A phenylalanine on a short helix near the C-terminus marks the site on immunity protein Imm1 from Actinokineospora alba, beside a sheet face and loops rich in acidic residues. The binder is a 121-residue nanobody, numbered sequentially along its chain rather than by an antibody scheme. All structures are computed, and each change in binding reflects a prediction for the modelled interface, not a measurement.

Target: MHVLTTTAPFGATLRTTDGGGVASELVVGIHDNRGALYYSDDTGSWYTHGPTPDDHGPVYAEVDFPDHSEIPAADIRAALTEYVHKQARPIGVTWKQDPFAG

Starting nanobody: QVQLQESGGGLVQAGGSLRLSCAASGTVSPLDPMGWYRQAPGKEREFVAAIRGTLATNYADSVKGRFTISRDNAKNTVYLQMNSLKPEDTAVYYCAVNVWRSSSGEETRYWGQGTQVTVSS

Computed backbone of the complex, before any changes:
């Protein structure tokens, strides 16, 4: 997956696999210097939790994220690198649990 | 606009299995939940299972362990694998998607037309 520095919104979905199939999913949205992540695995689901001024669900490339999920794009890039290498939920960002799964 | 088309319903004996499919046409985000509801004659429509992305699932207690929801976002399709079917699972099964647009602040649920599942004893 390529994360582009661009003025246009960008979205992607990354997955890890194990011997039983898909083990985790990371949905990414980026626009300019901001973005958001949604992570899930068999134990739960989480969104990034970012500071104000994002008061309403941010949208990147037609993907709607929950309120207050926007974080700096640099943190997104670091989290993507961590995810690919460690095949686990990135720890370098702040997460809020998605109540949907559970 | 989103249109949903269910398939896979039919008649099966108790203990049997069926797999339902629901294909969405139109724009659906990976984070828009898709799911299944069912309605038996003379009863209210009830929640069965839902999925967000491809891994975040939720099930009604009455189907846990017997039904499995899955999703192929590349095809905008959700599936319901129904095992160990019981006569009380007899119902019209409806596919649904919840589409939320932050720009409008509105959530819209779209429904399919339903597919009949009949489980004989």
């Amino acid at each position: 997956m390529h994360v582009l520095t661009t003025t246009a919104p960008f979205g992607a979905t990354l997955r890890t696999t194990d011997g039983g199939g898909v083990a985790s999913e990371l949905v990414v949205g980026i626009h300019d210097n901001r973005g958001a992540l949604y992570y899930s695995d068999d134990t739960g689901s989480w969104y990034t939790h970012g500071p104000t001024p994002d008061d309403h669900g941010p949208v990147y490339a037609e993907v709607d994220f929950p309120d207050h999920s926007e974080i700096p794009a640099a943190d997104i890039r670091a989290a993507l690198t961590e995810y690919v290498h460690k095949q686990a939920r990135p720890i370098g960002v702040t997460w809020k649990q998605d109540p949907f799964a559970g | 606009q989103v249109q949903l088309q269910e398939s896979g319903g039919g008649l099966v004996q108790a203990g049997g299995s069926l797999r339902l499919s629901c294909a969405a046409s139109g724009t659906v985000s990976p984070l828009d939940p898709m799911g299944w509801y069912r309605q038996a004659p003379g009863k209210e429509r009830e929640f069965v299972a839902a999925i967000r992305g491809t891994l975040a699932t939720n099930y009604a207690d009455s189907v846990k362990g017997r039904f499995t929801i899955s999703r192929d976002n590349a095809k905008n399709t959700v599936y319901l694998q129904m095992n160990s079917l019981k006569p009380e699972d007899t119902a019209v099964y409806y596919c649904a998607v919840n589409v939320w647009r932050s720009s409008s602040g509105e959530e819209t649920r779209y429904w399919g037309q339903g597919t009949q599942v009949t489980v004989s004893s």

## Variant 1: L55I/S103L

Binder L55, in CDR2, rests against target V22, S24, E25 and S40, while S103, in CDR3, has no steady partner. Carrying L55I/S103L, the binder is predicted to bind better than the starting design, and this variant becomes the running best. I55 keeps those contacts and adds target D41; L103 remains unengaged. The branched isoleucine may fit this patch better, but neither mutation is tested alone.

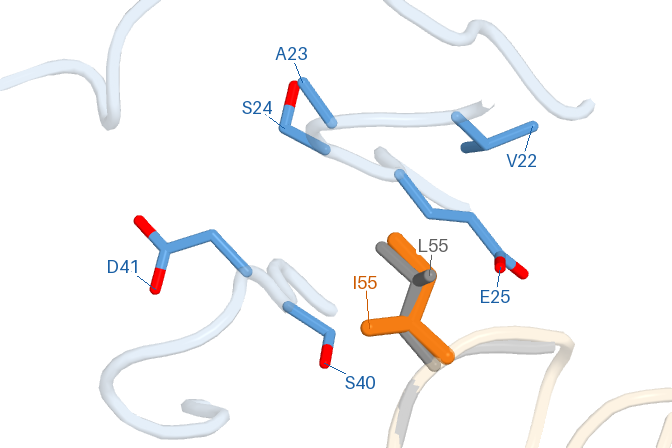
L55I, with the old side chain gray, the new one orange, and target residues including V22, S24, E25, S40 and D41 blue. The close-ups each come from a single predicted structure, whose polar contacts are dashed; the description keeps to bonds found in a majority of the models.

## Variant 2: T57E

Binder T57, in CDR2, only grazes target F100. The T57E variant loses much of its predicted affinity. The model cannot place it reliably, so its contacts are unknown. An added negative charge may be unwelcome near target D41.

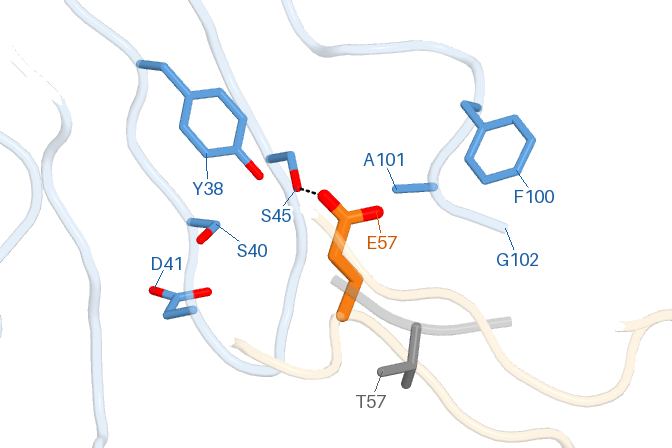
T57E with target Y38, S40, D41, S45 and F100.

## Variant 3: T27S/R52F

Binder T27, in CDR1, touches target E62. Binder R52, in CDR2, lies against target Y38 and F100, hydrogen-bonds to Y47 and forms a salt bridge with D98. Modelled with the target, T27S/R52F appears a far weaker binder. No dependable pose emerges. Phenylalanine can make neither polar interaction, a likely cause, although T27S may contribute.

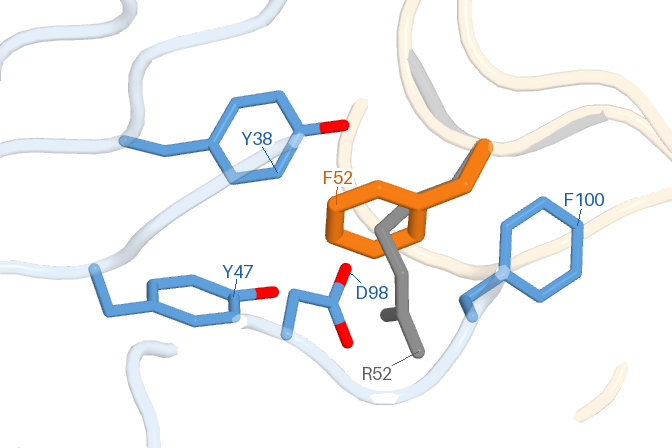
R52F, laid onto the earlier pose, with target Y38, Y47, D98 and F100.

## Variant 4: I55P

Binder I55 covers target V22, S24, E25, S40 and D41. With I55P, predicted binding falls far below the running best. The complex is too uncertain to interpret. Proline restricts the backbone and removes its amide hydrogen, which could distort the CDR2 turn.

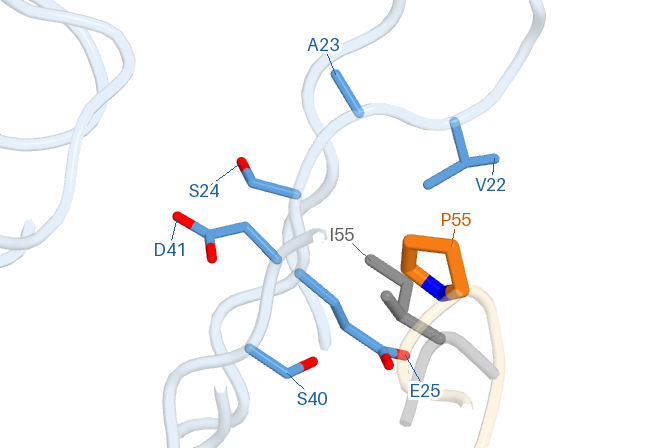
I55P with target V22, S24, E25, S40 and D41.

## Variant 5: L31A/R52E

Binder L31, in CDR1, sits among target V27, Y38, V63 and F65, and binder R52 pairs with target D98. L31A/R52E counts as a large loss for predicted binding. Its placement is unresolved. Alanine would underfill the hydrophobic patch and glutamate would repel D98, so either could be responsible.

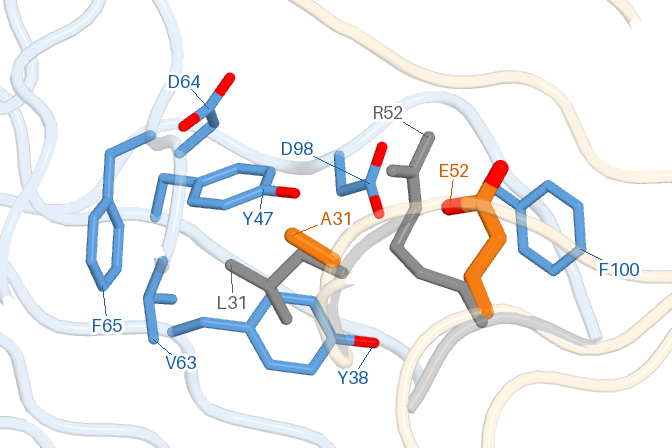
L31A/R52E, laid onto the earlier pose, with target Y38, Y47, V63, F65, D98 and F100.

## Variant 6: R52K

Binder R52 again changes, this time alone, in its place among target Y38, Y47, D98 and F100. Carrying R52K, the binder is predicted to bind far better, and the mutation joins the running best. K52 preserves the packing, the hydrogen bond and the salt bridge, so the contacts do not explain the gain. Its slimmer cationic tip may fit more easily between the aromatic rings.

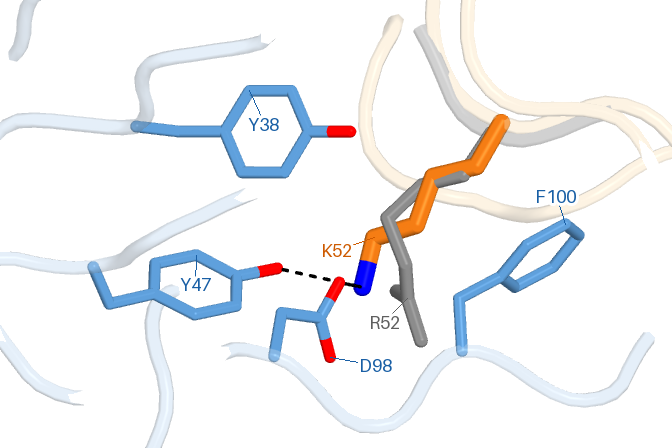
R52K with target Y38, Y47, D98 and F100.

## Variant 7: S29Y

Binder S29, in CDR1, brushes target E62 and V63. The S29Y variant loses predicted affinity. Y29 lies against target E62 and D64, but binder L31 parts from target V63 and F65, and binder T27 from E62. The bulky ring probably shifts CDR1, trading hydrophobic packing for less useful contact.

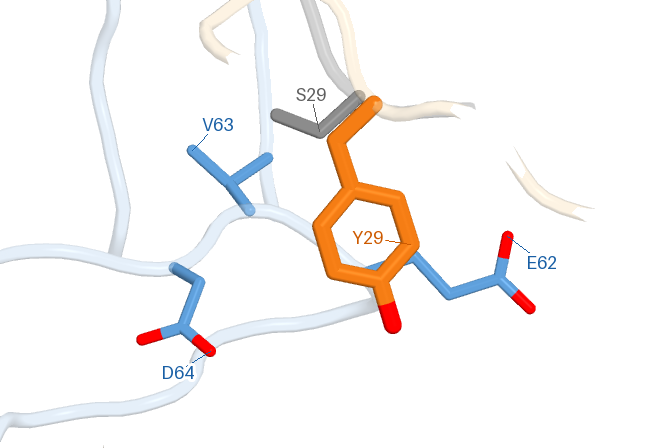
S29Y with target E62, V63 and D64.

## Variant 8: K52R/N58K

Binder K52 bridges to target D98, while N58, in CDR2, touches target F100 and hydrogen-bonds to its backbone. In the modelled complex, K52R/N58K appears a weaker binder. R52 retains the lysine's interactions, K58 only skims F100, and binder S102 loses a hydrogen bond to target D64. Undoing R52K could account for the decline by itself, so N58K cannot be assigned the blame.

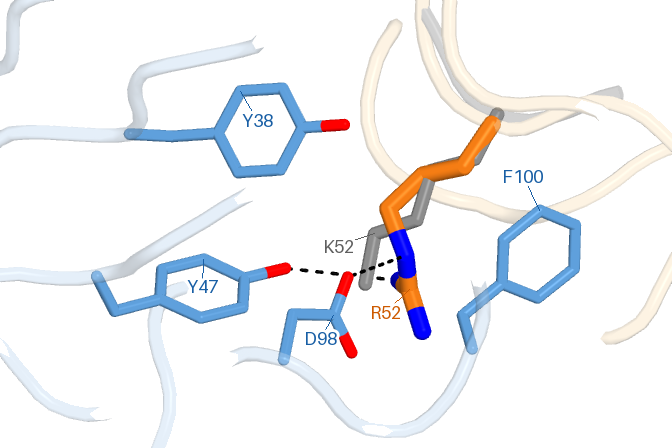
K52R with target Y38, Y47, D98 and F100.

## Variant 9: T54S

Binder T54, in CDR2, nestles against target E25 and hydrogen-bonds to it through both backbone and side chain. With T54S, predicted binding stays about level, and T54 is retained. Serine keeps both bonds but loses the packing, suggesting that the hydroxyl matters more than the methyl group.

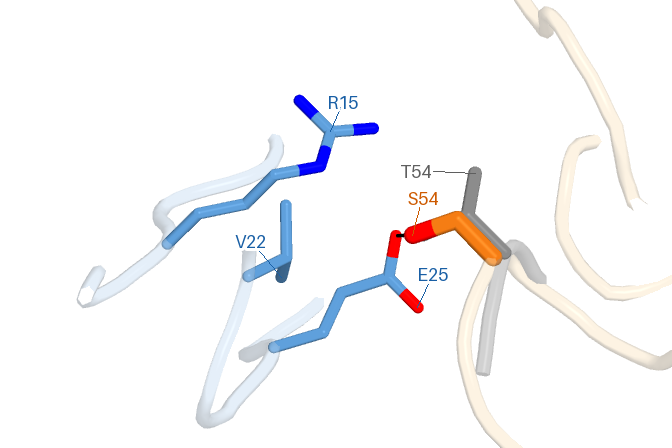
T54S with target R15, V22 and E25.

## Variant 10: S102A

Binder S102, in CDR3, contacts target G57 and D64, hydrogen-bonding to the G57 backbone and twice to D64. S102A is roughly neutral for predicted binding and is not carried forward. Alanine keeps the packing and its own backbone bond to D64. The hydroxyl's bonds seem dispensable, perhaps because water can replace them.

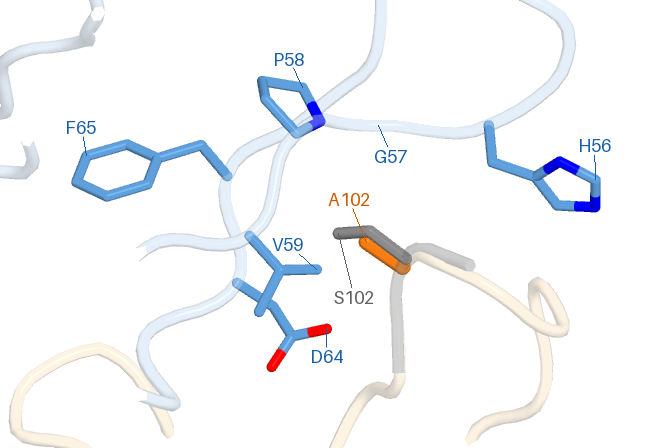
S102A with target G57, P58 and D64.

## Variant 11: T54N

Binder T54 holds target E25 through two hydrogen bonds. Carrying T54N, the binder is predicted to bind far worse than the running best. The model settles on no trustworthy arrangement. Since serine is tolerated, the longer amide probably cannot reproduce the geometry of a short hydroxyl side chain.

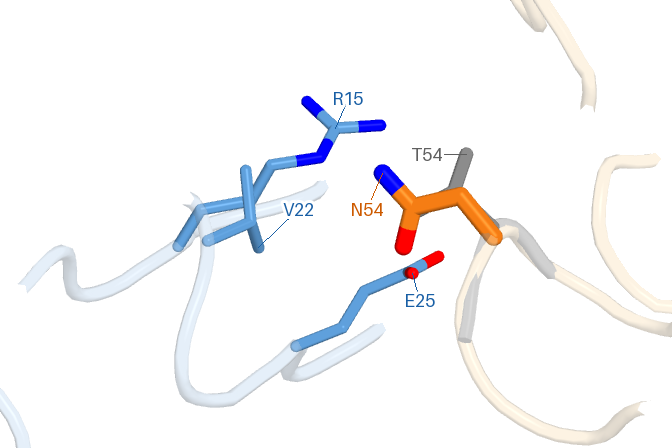
T54N, laid onto the earlier pose, with target R15, V22 and E25.

## Variant 12: P30V/I55R

Binder P30, in CDR1, lightly touches target T13 and V63, and binder I55 occupies the patch around target V22 and S40. The P30V/I55R variant suffers a large loss of predicted affinity. Its binding mode is uncertain. Arginine may be too long for the patch despite the nearby acids, or CDR1 may need its proline to hold its shape.

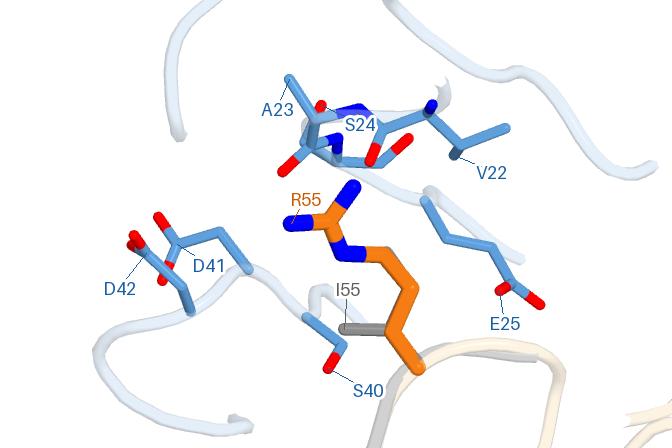
I55R, laid onto the earlier pose, with target V22, S24, E25, S40 and D41.

## Variant 13: P33S

Binder P33, in CDR1, leans on target F100. Modelled with the target, P33S appears to bind about as well as the running best, which stays unchanged. Serine still meets F100, although binder N58 loses its hydrogen bond to that residue. A small side chain seems sufficient here.

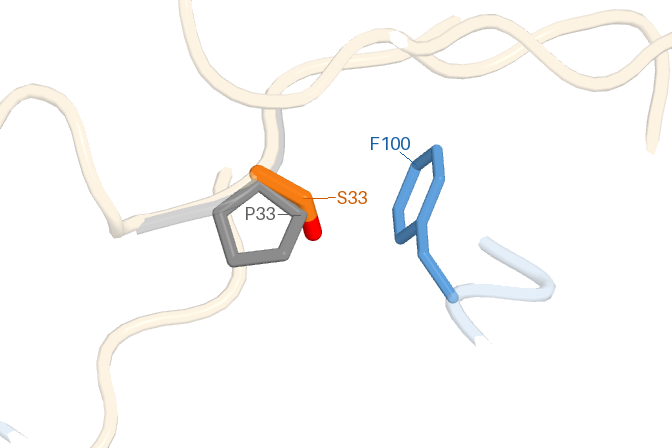
P33S with target F100.

## Variant 14: S29Y/A56V

Binder S29 lies at the edge of target E62 and V63, and A56, in CDR2, abuts target F100. With S29Y/A56V, predicted binding drops sharply. Y29 contacts target E62, V63 and D64, and V56 still touches F100, but binder I55 leaves target S40 and binder N58 loses its hydrogen bond. The loss exceeds that of S29Y alone, suggesting that valine crowds CDR2.

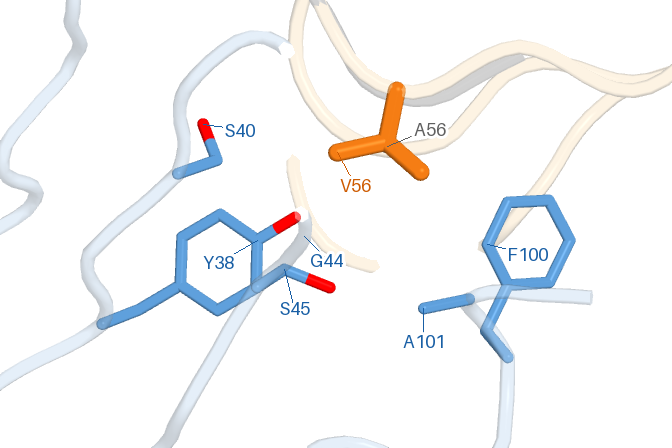
A56V with target Y38, S40, S45 and F100.

## Variant 15: L31M

In the running best, binder L31 contacts target V27, Y38, Y47, V63 and F65. L31M amounts to a large setback for predicted binding. Methionine keeps only V27 and Y38, and binder K52 loses its hydrogen bond to target Y47; new contacts elsewhere do not compensate. Leucine's branched shape, beyond its hydrophobicity, appears to matter.

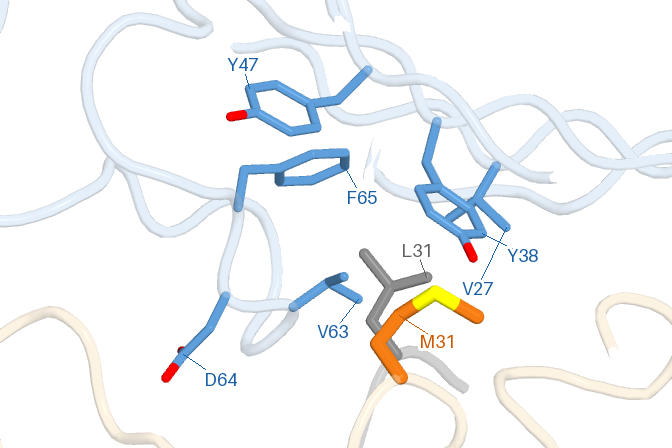
L31M with target V27, Y38, Y47, V63 and F65.

## Variant 16: W100Y

Binder W100, in CDR3, makes glancing contact with target D64 and F65. Carrying W100Y, the binder is predicted to bind better, and the mutation is kept. Y100 lightly touches target D64 through D67, while binder S102 shifts its hydrogen bond from the backbone of target G57 to that of P58. The smaller ring may let CDR3 settle more comfortably, though such faint contacts explain little.

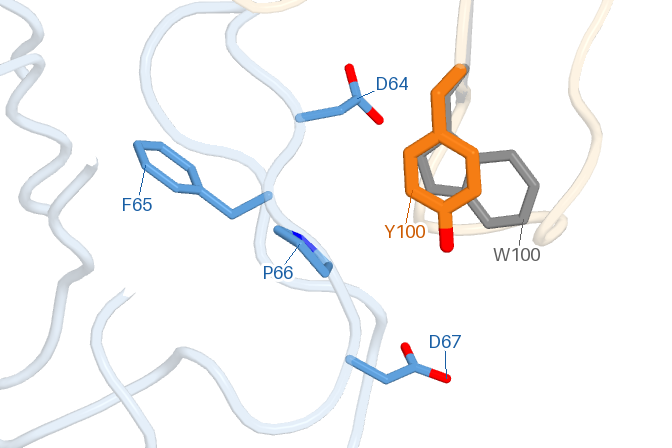
W100Y with target D64, F65, P66 and D67.

## What the target favors

The best design is variant 16, carrying R52K/L55I/W100Y/S103L. It has a confidently modelled interface and is predicted to bind far better than the starting nanobody.

Final nanobody: QVQLQESGGGLVQAGGSLRLSCAASGTVSPLDPMGWYRQAPGKEREFVAAIKGTIATNYADSVKGRFTISRDNAKNTVYLQMNSLKPEDTAVYYCAVNVYRSLSGEETRYWGQGTQVTVSS

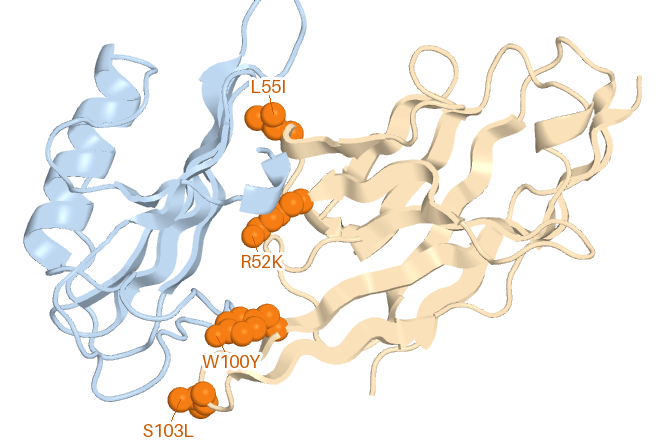
The final complex, with the target pale blue, the binder pale orange and the side chains that differ from the start as orange spheres.

The predictions favor an interface carried by CDR2 and binder L31. Position 52 does best with lysine, which lies against target Y38 and F100 while bonding to Y47 and D98. Position 31 suits leucine, filling the hydrophobic patch around target V27, V63 and F65. Position 54 calls for threonine or serine to engage target E25, and position 55 suits a branched aliphatic residue. Small residues at binder 33, 50 and 56 surround target F100. In CDR3, tyrosine is preferred to tryptophan at 100, and the hydroxyl at 102 is optional.

The predictions disfavor tyrosine at binder 29, methionine at 31, asparagine at 54, proline at 55, glutamate at 57 and probably added bulk at 56. Removing the positive charge at 52 or placing arginine at 55 also looks risky, although both are seen only alongside other mutations.